Scientist: The target is bacterial phosphoglycerate kinase: MAKKIVSDLDLKGKTVLVRADFNVPLKDGEITNDNRIVQALPTIQYIIEQGGKIVLFSHLGKVKEESDKAKLTLRPVAEDLSKKLDKEVVFVPETRGEKLEAAIKDLKEGDVLLVENTRYEDLDGKKESKNDPELGKYWASLGDVFVNDAFGTAHREHASNVGISTHLETAAGFLMDKEIKFIGGVVNDPHKPVVAILGGAKVSDKINVIKT

The starting minibinder is: QHLEVTEKQLKLAEELVEENLKLAGATLDDDEPYTYKVRIYENDNGEVSVGMIVFNENGKMIAHYNQPLDQ

Modelled complex:
């Protein structure tokens, strides 16, 4: 049974919650590799074209103490995304509350909003990372449908992916769809040239490289 | 039939793999073991690209991070 893809959804006028992977490398608050933002664009642009109102969620690093917030804010991503889309991206520096809810209510068709780093919710009980059911229900209440385009976290139950999807009609974004098809066996094309360079493993907090 | 890869592309690929290993550490839980493989391949747009394929402890592919090397 095939999962829904974002192109299967009726998006016009709807508040579309989108889980993206904006976990980008930063140096002194500046993005040093924007590839993950670039890869998210087709799904975002499609929803804009269909007249959806986009509310974006992503993690950034790991937030273990309050002081981590200053270096792990998604504001630079909102600025970069705004340039790439040639339109304003509303950045809300909060993960919940009245300011976020009001900003979402004010969205018009084709508008894009980015919520602050979902890992801020890990500071009190790891609510993002442990898939706190009330957090997932709260975020789901902010929208009409859910699009998951963050393959790199899909194997883990976080509030921003599984927590939302259990409450809303859900579809895979275009990037996620490509990765699901890769897993489903369409990737095994023996006629394309490939150079395998290296392999490795992580055991606990240790990372090892195994060259082949 | 042969994929030609320049020394510059190989160096960039190594740097991107190191970057994505650090990002994977921030994305995956601290106690979650994984393995990964790196390949250089030609993507659907004809661009030489690097990909890092991540597998869980059961051998299931759970992530594919990729990026063109000519950008």
């Amino acid at each position: 049974m095939a999962k829904k893809i974002v192109s299967d959804l009726d998006l016009k006028g709807k508040t579309v919650l989108v889980r993206a992977d904006f976990n980008v490398p930063l140096k002194d608050g500046e993005i040093t590799n924007d590839n993950r933002i670039v890869q998210a664009l087709p799904t975002i642009q499609y929803i804009i074209e269909q007249g959806g109102k986009i509310v974006l969620f992503s993690h950034l690093g790991k937030v273990k103490e309050e002081s981590d917030k200053a270096k792990l804010t998604l504001r630079p991503v909102a600025e970069d995304l705004s340039k790439k889309l040639d339109k304003e991206v509303v950045f809300v520096p909060e993960t919940r509350g009245e300011k976020l809810e009001a900003a979402i209510k004010d969205l018009k068709e084709g508008d894009v909003l980015l919520v602050e780093n979902t890992r801020y919710e890990d500071l009190d009980g790891k609510k993002e990372s442990k898939n706190d059911p009330e957090l997932g229900k709260y975020w789901a209440s902010l929208g009409d449908v859910f699009v998951n385009d963050a393959f790199g976290t899909a194997h883990r139950e976080h509030a921003s992916n599984v927590g939302i999807s259990t409450h809303l009609e859900t579809a895979a974004g275009f990037l996620m769809d490509k990765e699901i098809k890769f897993i489903g066996g369409v990737v095994n094309d023996p006629h394309k040239p490939v150079v395998a360079i290296l392999g490795g493993a992580k055991v606990s907090d240790k990372i090892n490289v195994i060259k082949t | 039939q042969h994929l030609e890869v320049t020394e510059k592309q190989l160096k960039l690929a190594e740097e991107l793999v190191e970057e994505n290993l650090k990002l994977a550490g921030a994305t995956l839980d601290d106690d979650e073991p994984y393995t990964y493989k790196v390949r250089i391949y030609e993507n659907d747009n004809g661009e030489v690209s690097v990909g890092m394929i991540v597998f869980n402890e059961n051998g299931k592919m759970i992530a594919h991070y990729n990026q063109p090397l000519d950008q």

Colleague: All structures and binding effects here are predicted, not measured.

Scientist: If D30Y were adopted, would it be worth keeping?

Colleague: No, predicted binding declines. The binder's loop aspartate forms salt bridges with target K62 and K64, whereas tyrosine rests against target R156. Losing the charge pairing probably outweighs any relief from repulsion by target D205.

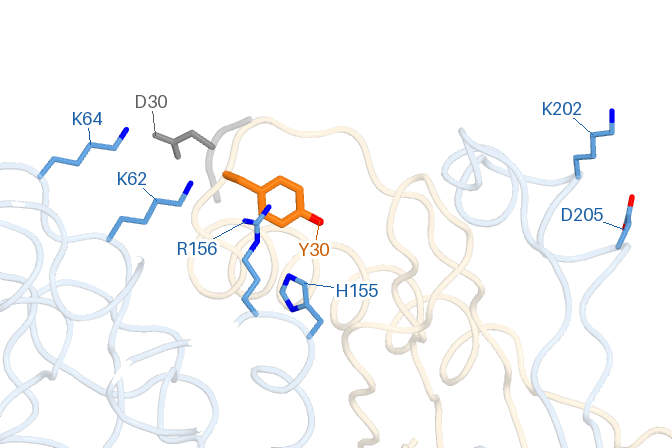
D30Y, with the old side chain gray, the new one orange, and target residues including K62, K64 and R156 blue. Only one of the repeated predictions is pictured each time, with dashes for its possible hydrogen bonds; the discussion ignores those that don't recur across predictions.

Scientist: Is I40S likely to strengthen binding?

Colleague: No, it probably weakens it greatly. In the binder's first strand, I40 pairs its backbone with target V195 and packs against target I197. Serine yields no reliable pose, perhaps because the strand needs that hydrophobic support.

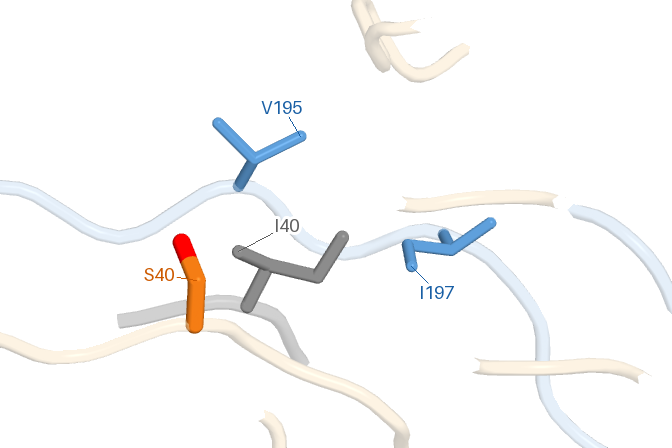
I40S overlaid on the parent's pose, with target V195 and I197.

Scientist: Would ordering D44L give me a better binder?

Colleague: No, an equivalent one is predicted. The binder's loop loses its salt bridge to target K192 and leucine finds no lasting partner, so that bridge seems dispensable.

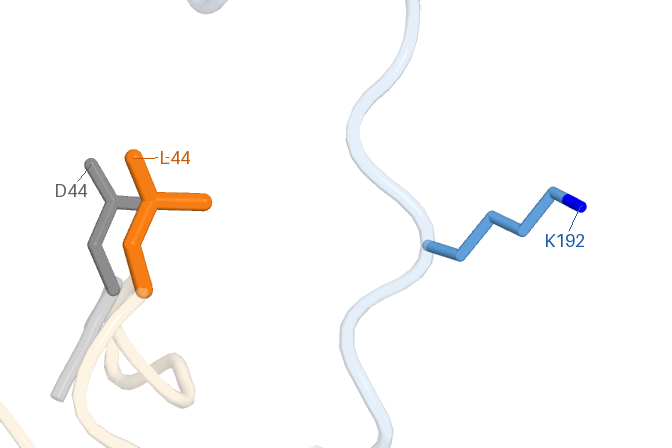
D44L with target K192.

Scientist: Is L3M/L23M/P33D likely to harm binding?

Colleague: Yes, harm is predicted. Binder M23, in the helix, adds target V24 to its contacts, but positions 3 and 33 let go of target P193 and K202. Binder T27 also loses hydrogen bonds to target N23 and H59. No single mutation can be blamed.

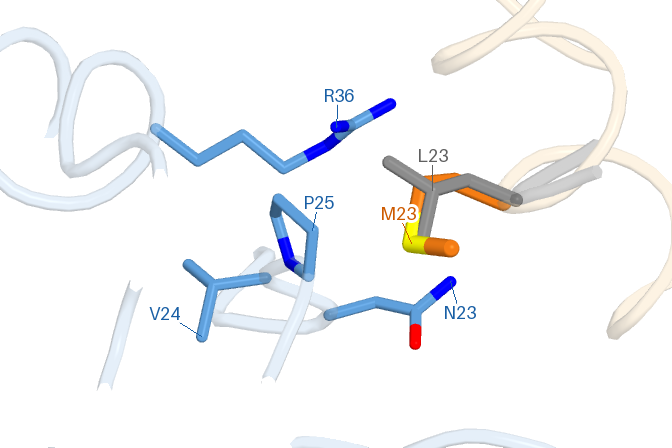
L23M with target N23, V24, P25 and R36.

Scientist: Hypothetically, would E19N make binding worse or better?

Colleague: Far worse, as modelled. The helix glutamate lies against target P25 and hydrogen-bonds to target N33. Asparagine may be too short to do both, though this candidate has no trustworthy pose to check.

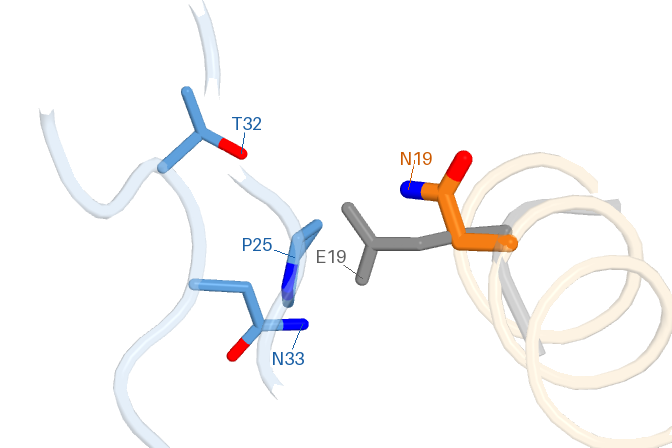
E19N overlaid on the parent's pose, with target P25, T32 and N33.

Scientist: Would T27S/Y65W/Q67S be worth keeping?

Colleague: No, predicted binding falls sharply. Binder T27 hydrogen-bonds to target N23 and H59, while third-strand Y65 and Q67 meet target R36, N33 and N35. The candidate cannot be placed with confidence, leaving the cause unresolved.

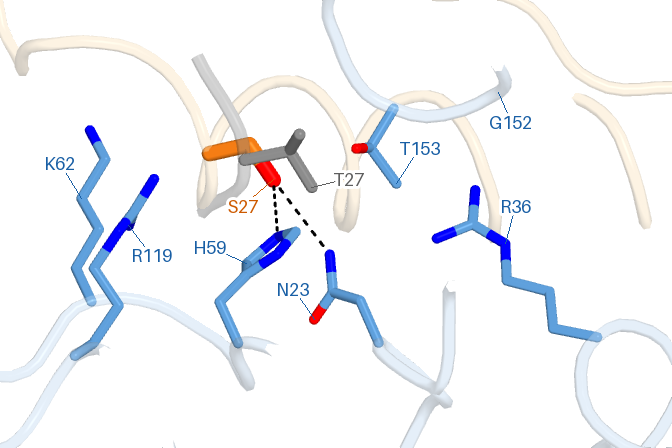
T27S with target residues including N23, H59 and R119.

Scientist: Is D30W likely to strengthen binding?

Colleague: No, it is expected to weaken it. Tryptophan only grazes target K62 and K202, and both lysine salt bridges disappear. As with tyrosine, aromatic bulk seems a poor substitute for negative charge.

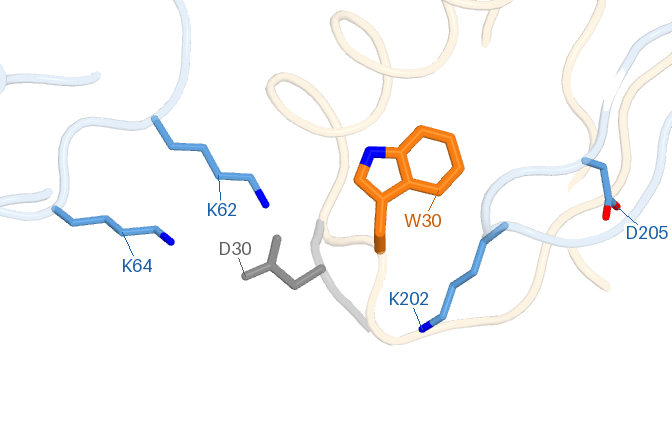
D30W with target K62, K64, K202 and D205.

Scientist: Would ordering L3I give me a better binder?

Colleague: No, a comparable one, by prediction. This loop residue moves from target P193 to V195, apparently trading one hydrophobic contact for another.

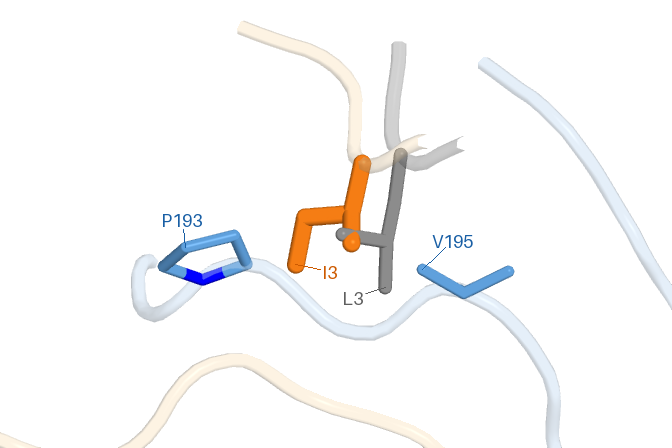
L3I with target P193 and V195.

Scientist: Is R39I likely to be harmful?

Colleague: No, it is predicted to help, and it enters the parent sequence. The first-strand arginine lies against target F182 and V194; isoleucine meets target V186 and V194. An uncharged, strand-favoring side chain probably suits this greasy surface better.

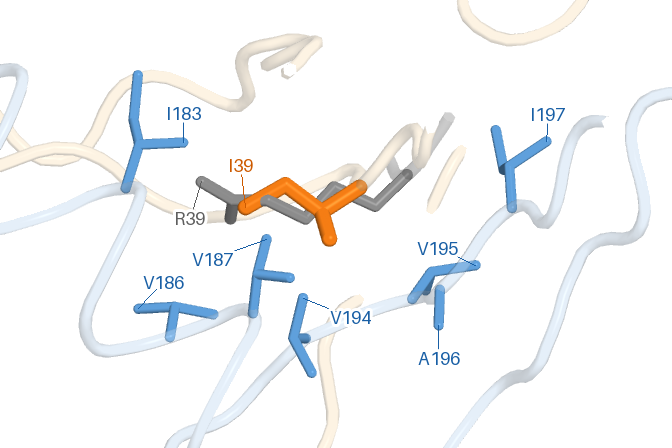
R39I with target residues including V186 and V194.

Scientist: Would G25R/E42V/D44Y make that parent worse or better?

Colleague: Neither, in the predictions. Binder position 25 keeps its backbone hydrogen bond to target K62, V42 has no stable contact, and Y44 brushes target K178. The pose shifts, gaining contact with target F151 while binder Y34 leaves target K202, so the changes may cancel.

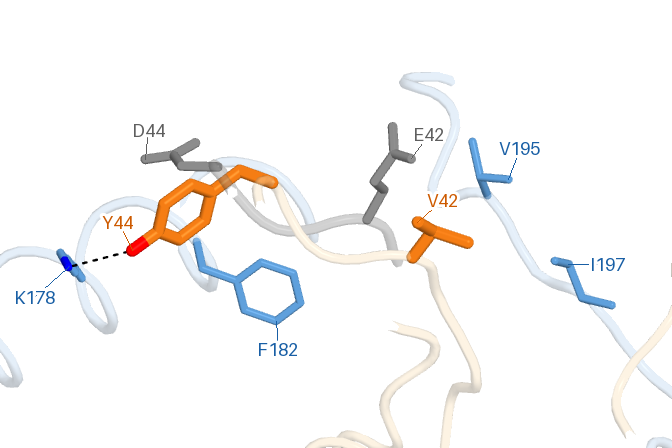
E42V/D44Y with target K178, F182, V195 and I197.

Scientist: If A26D were adopted, would it be worth keeping?

Colleague: Yes, predicted binding improves, so it joins R39I in the parent sequence. Near the helix's end, aspartate retains alanine's contacts with target G61 and R119 and adds a hydrogen bond to target N23. That bond plausibly helps, although the first strand's contacts also rearrange.

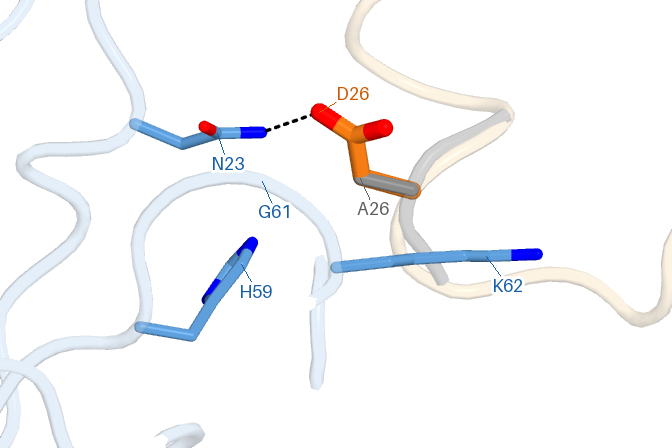
A26D with target N23, H59, G61 and K62.

Scientist: Is Y34F/H64V/N66T likely to strengthen binding?

Colleague: No, it is predicted to be neutral. Binder F34 holds target K202 as tyrosine does, suggesting the hydroxyl is unnecessary. In the third strand, V64 adds target I183, while T66 trades a side-chain hydrogen bond to target Q39 for contact with target F182.

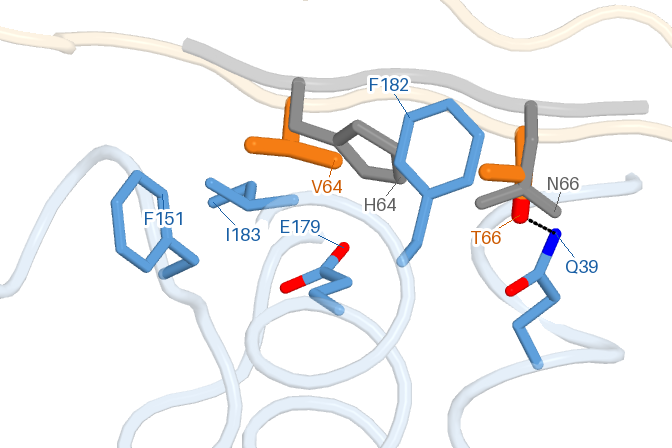
H64V/N66T with target Q39, F151, E179, F182 and I183.

Scientist: Would ordering L23I/Y34W/H64I give me a better binder?

Colleague: No, a much worse one is expected. Binder W34 and I64 keep the same partners, but I23 loses target R36. Hydrogen bonds from binder N20 to target R36 and binder D26 to target N23 also vanish. Beta-branched isoleucine may disturb the helix, though its effect isn't isolated.

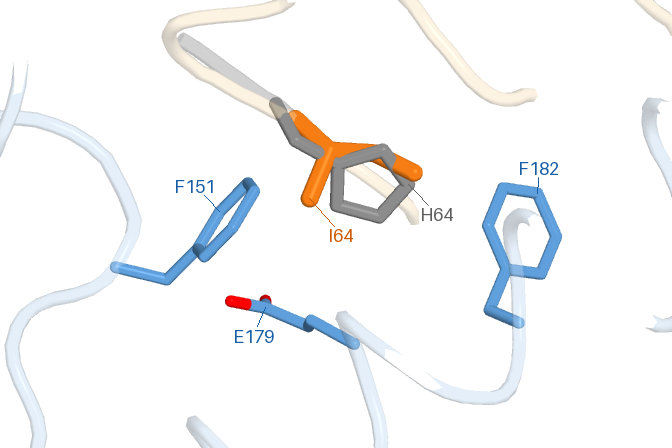
H64I with target F151, E179 and F182.

Scientist: Is H64V alone likely to be harmful?

Colleague: No, it is modelled as neutral, and the parent sequence stands. Valine keeps histidine's contacts with target F151, E179 and F182 and adds I183. Binder N66 loses a hydrogen bond to target Q39, possibly offsetting that gain.

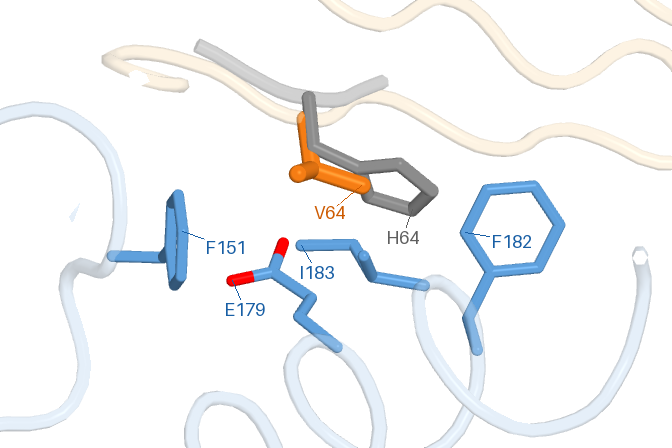
H64V with target F151, E179, F182 and I183.

Scientist: Hypothetically, would N20W make binding worse or better?

Colleague: Much worse, by prediction. The helix asparagine hydrogen-bonds to target R36, whereas tryptophan finds no steady partner. Binder L23 loses that arginine too, suggesting this spot needs a compact polar residue.

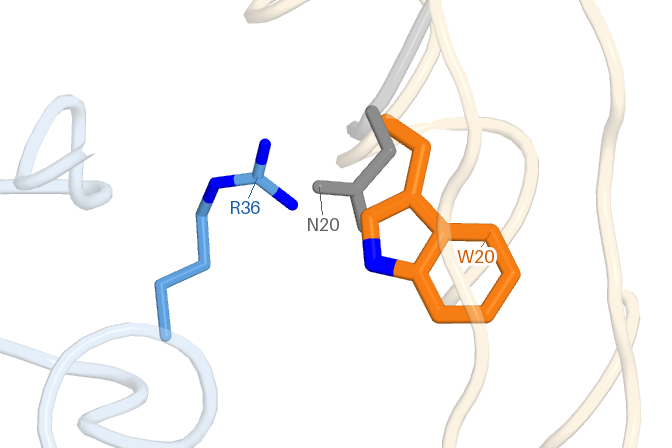
N20W with target R36.

Scientist: Would L16N/E19L/L28Q be worth adopting?

Colleague: No, computed binding drops steeply. Binder L19 still touches target P25 but cannot hydrogen-bond to target N33 through its side chain. Binder position 16 loses its faint contact with that asparagine, while Q28 preserves the backbone bond to target K62. Given E19N, losing the glutamate is a plausible but unproven cause.

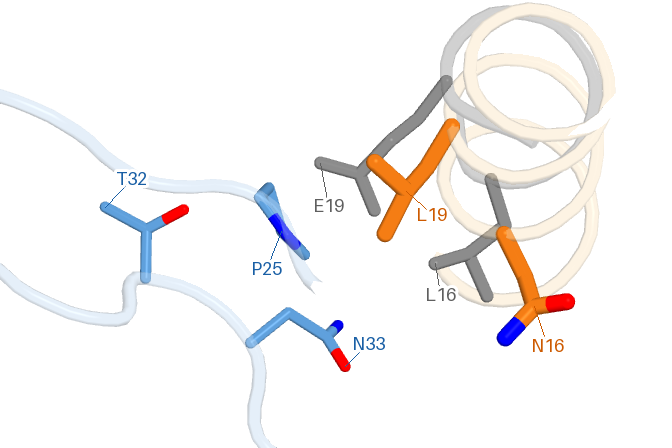
L16N/E19L with target P25, T32 and N33.

Scientist: Is L12R/M61P/H64V likely to strengthen binding?

Colleague: Yes, stronger binding is predicted, and all three are kept. Binder R12 newly grazes target N33, P61 retains methionine's contacts with target F151 and I183, and V64 adds target I183. Binder I53 also gains target I183 and V186. Proline may stiffen its loop and settle this hydrophobic cluster, but with H64V neutral alone, the credit belongs to the combination.

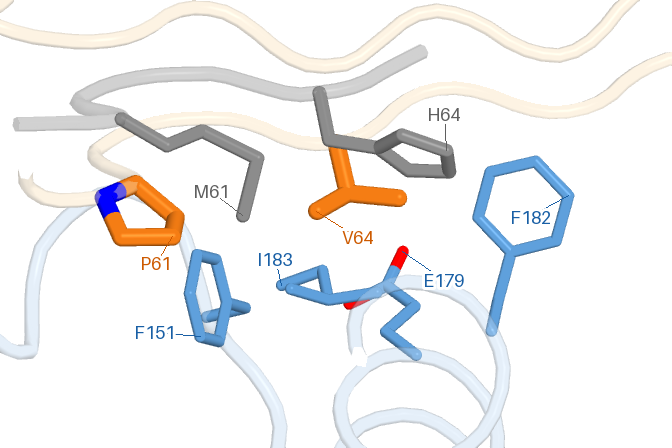
M61P/H64V with target F151, E179, F182 and I183.

Scientist: Which candidate is best overall?

Colleague: L12R/A26D/R39I/M61P/H64V has a confidently modelled interface and is predicted to bind far better than the start: QHLEVTEKQLKRAEELVEENLKLAGDTLDDDEPYTYKVIIYENDNGEVSVGMIVFNENGKPIAVYNQPLDQ

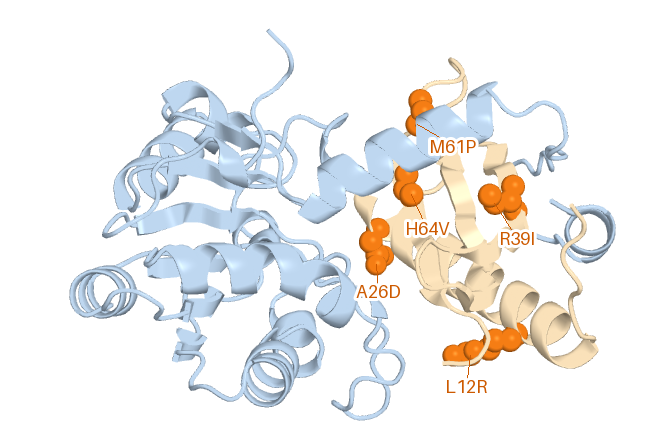
The final complex, with the target pale blue, the binder pale orange and the mutated side chains as orange spheres.

Scientist: What does this target want from a binder?

Colleague: The predictions favor a polar network beside a hydrophobic patch. Along the binder's helix, they favor glutamate at 19 for target N33, asparagine at 20 for target R36, leucine at 23 for target P25 and R36, and aspartate at 26 for target N23. Binder D30 supplies negative charge for target K62 and K64, while binder Y65 and Q67 engage target N33 and N35.

The target's F151, F182, I183 and V186 favor nonpolar partners, here binder I39, I53, P61 and V64. Binder positions 3 and 44 tolerate some change. The predictions argue against aromatics at 30, tryptophan at 20, replacing E19, and serine at 40, even though binder I40 makes no steady target contact in the final model.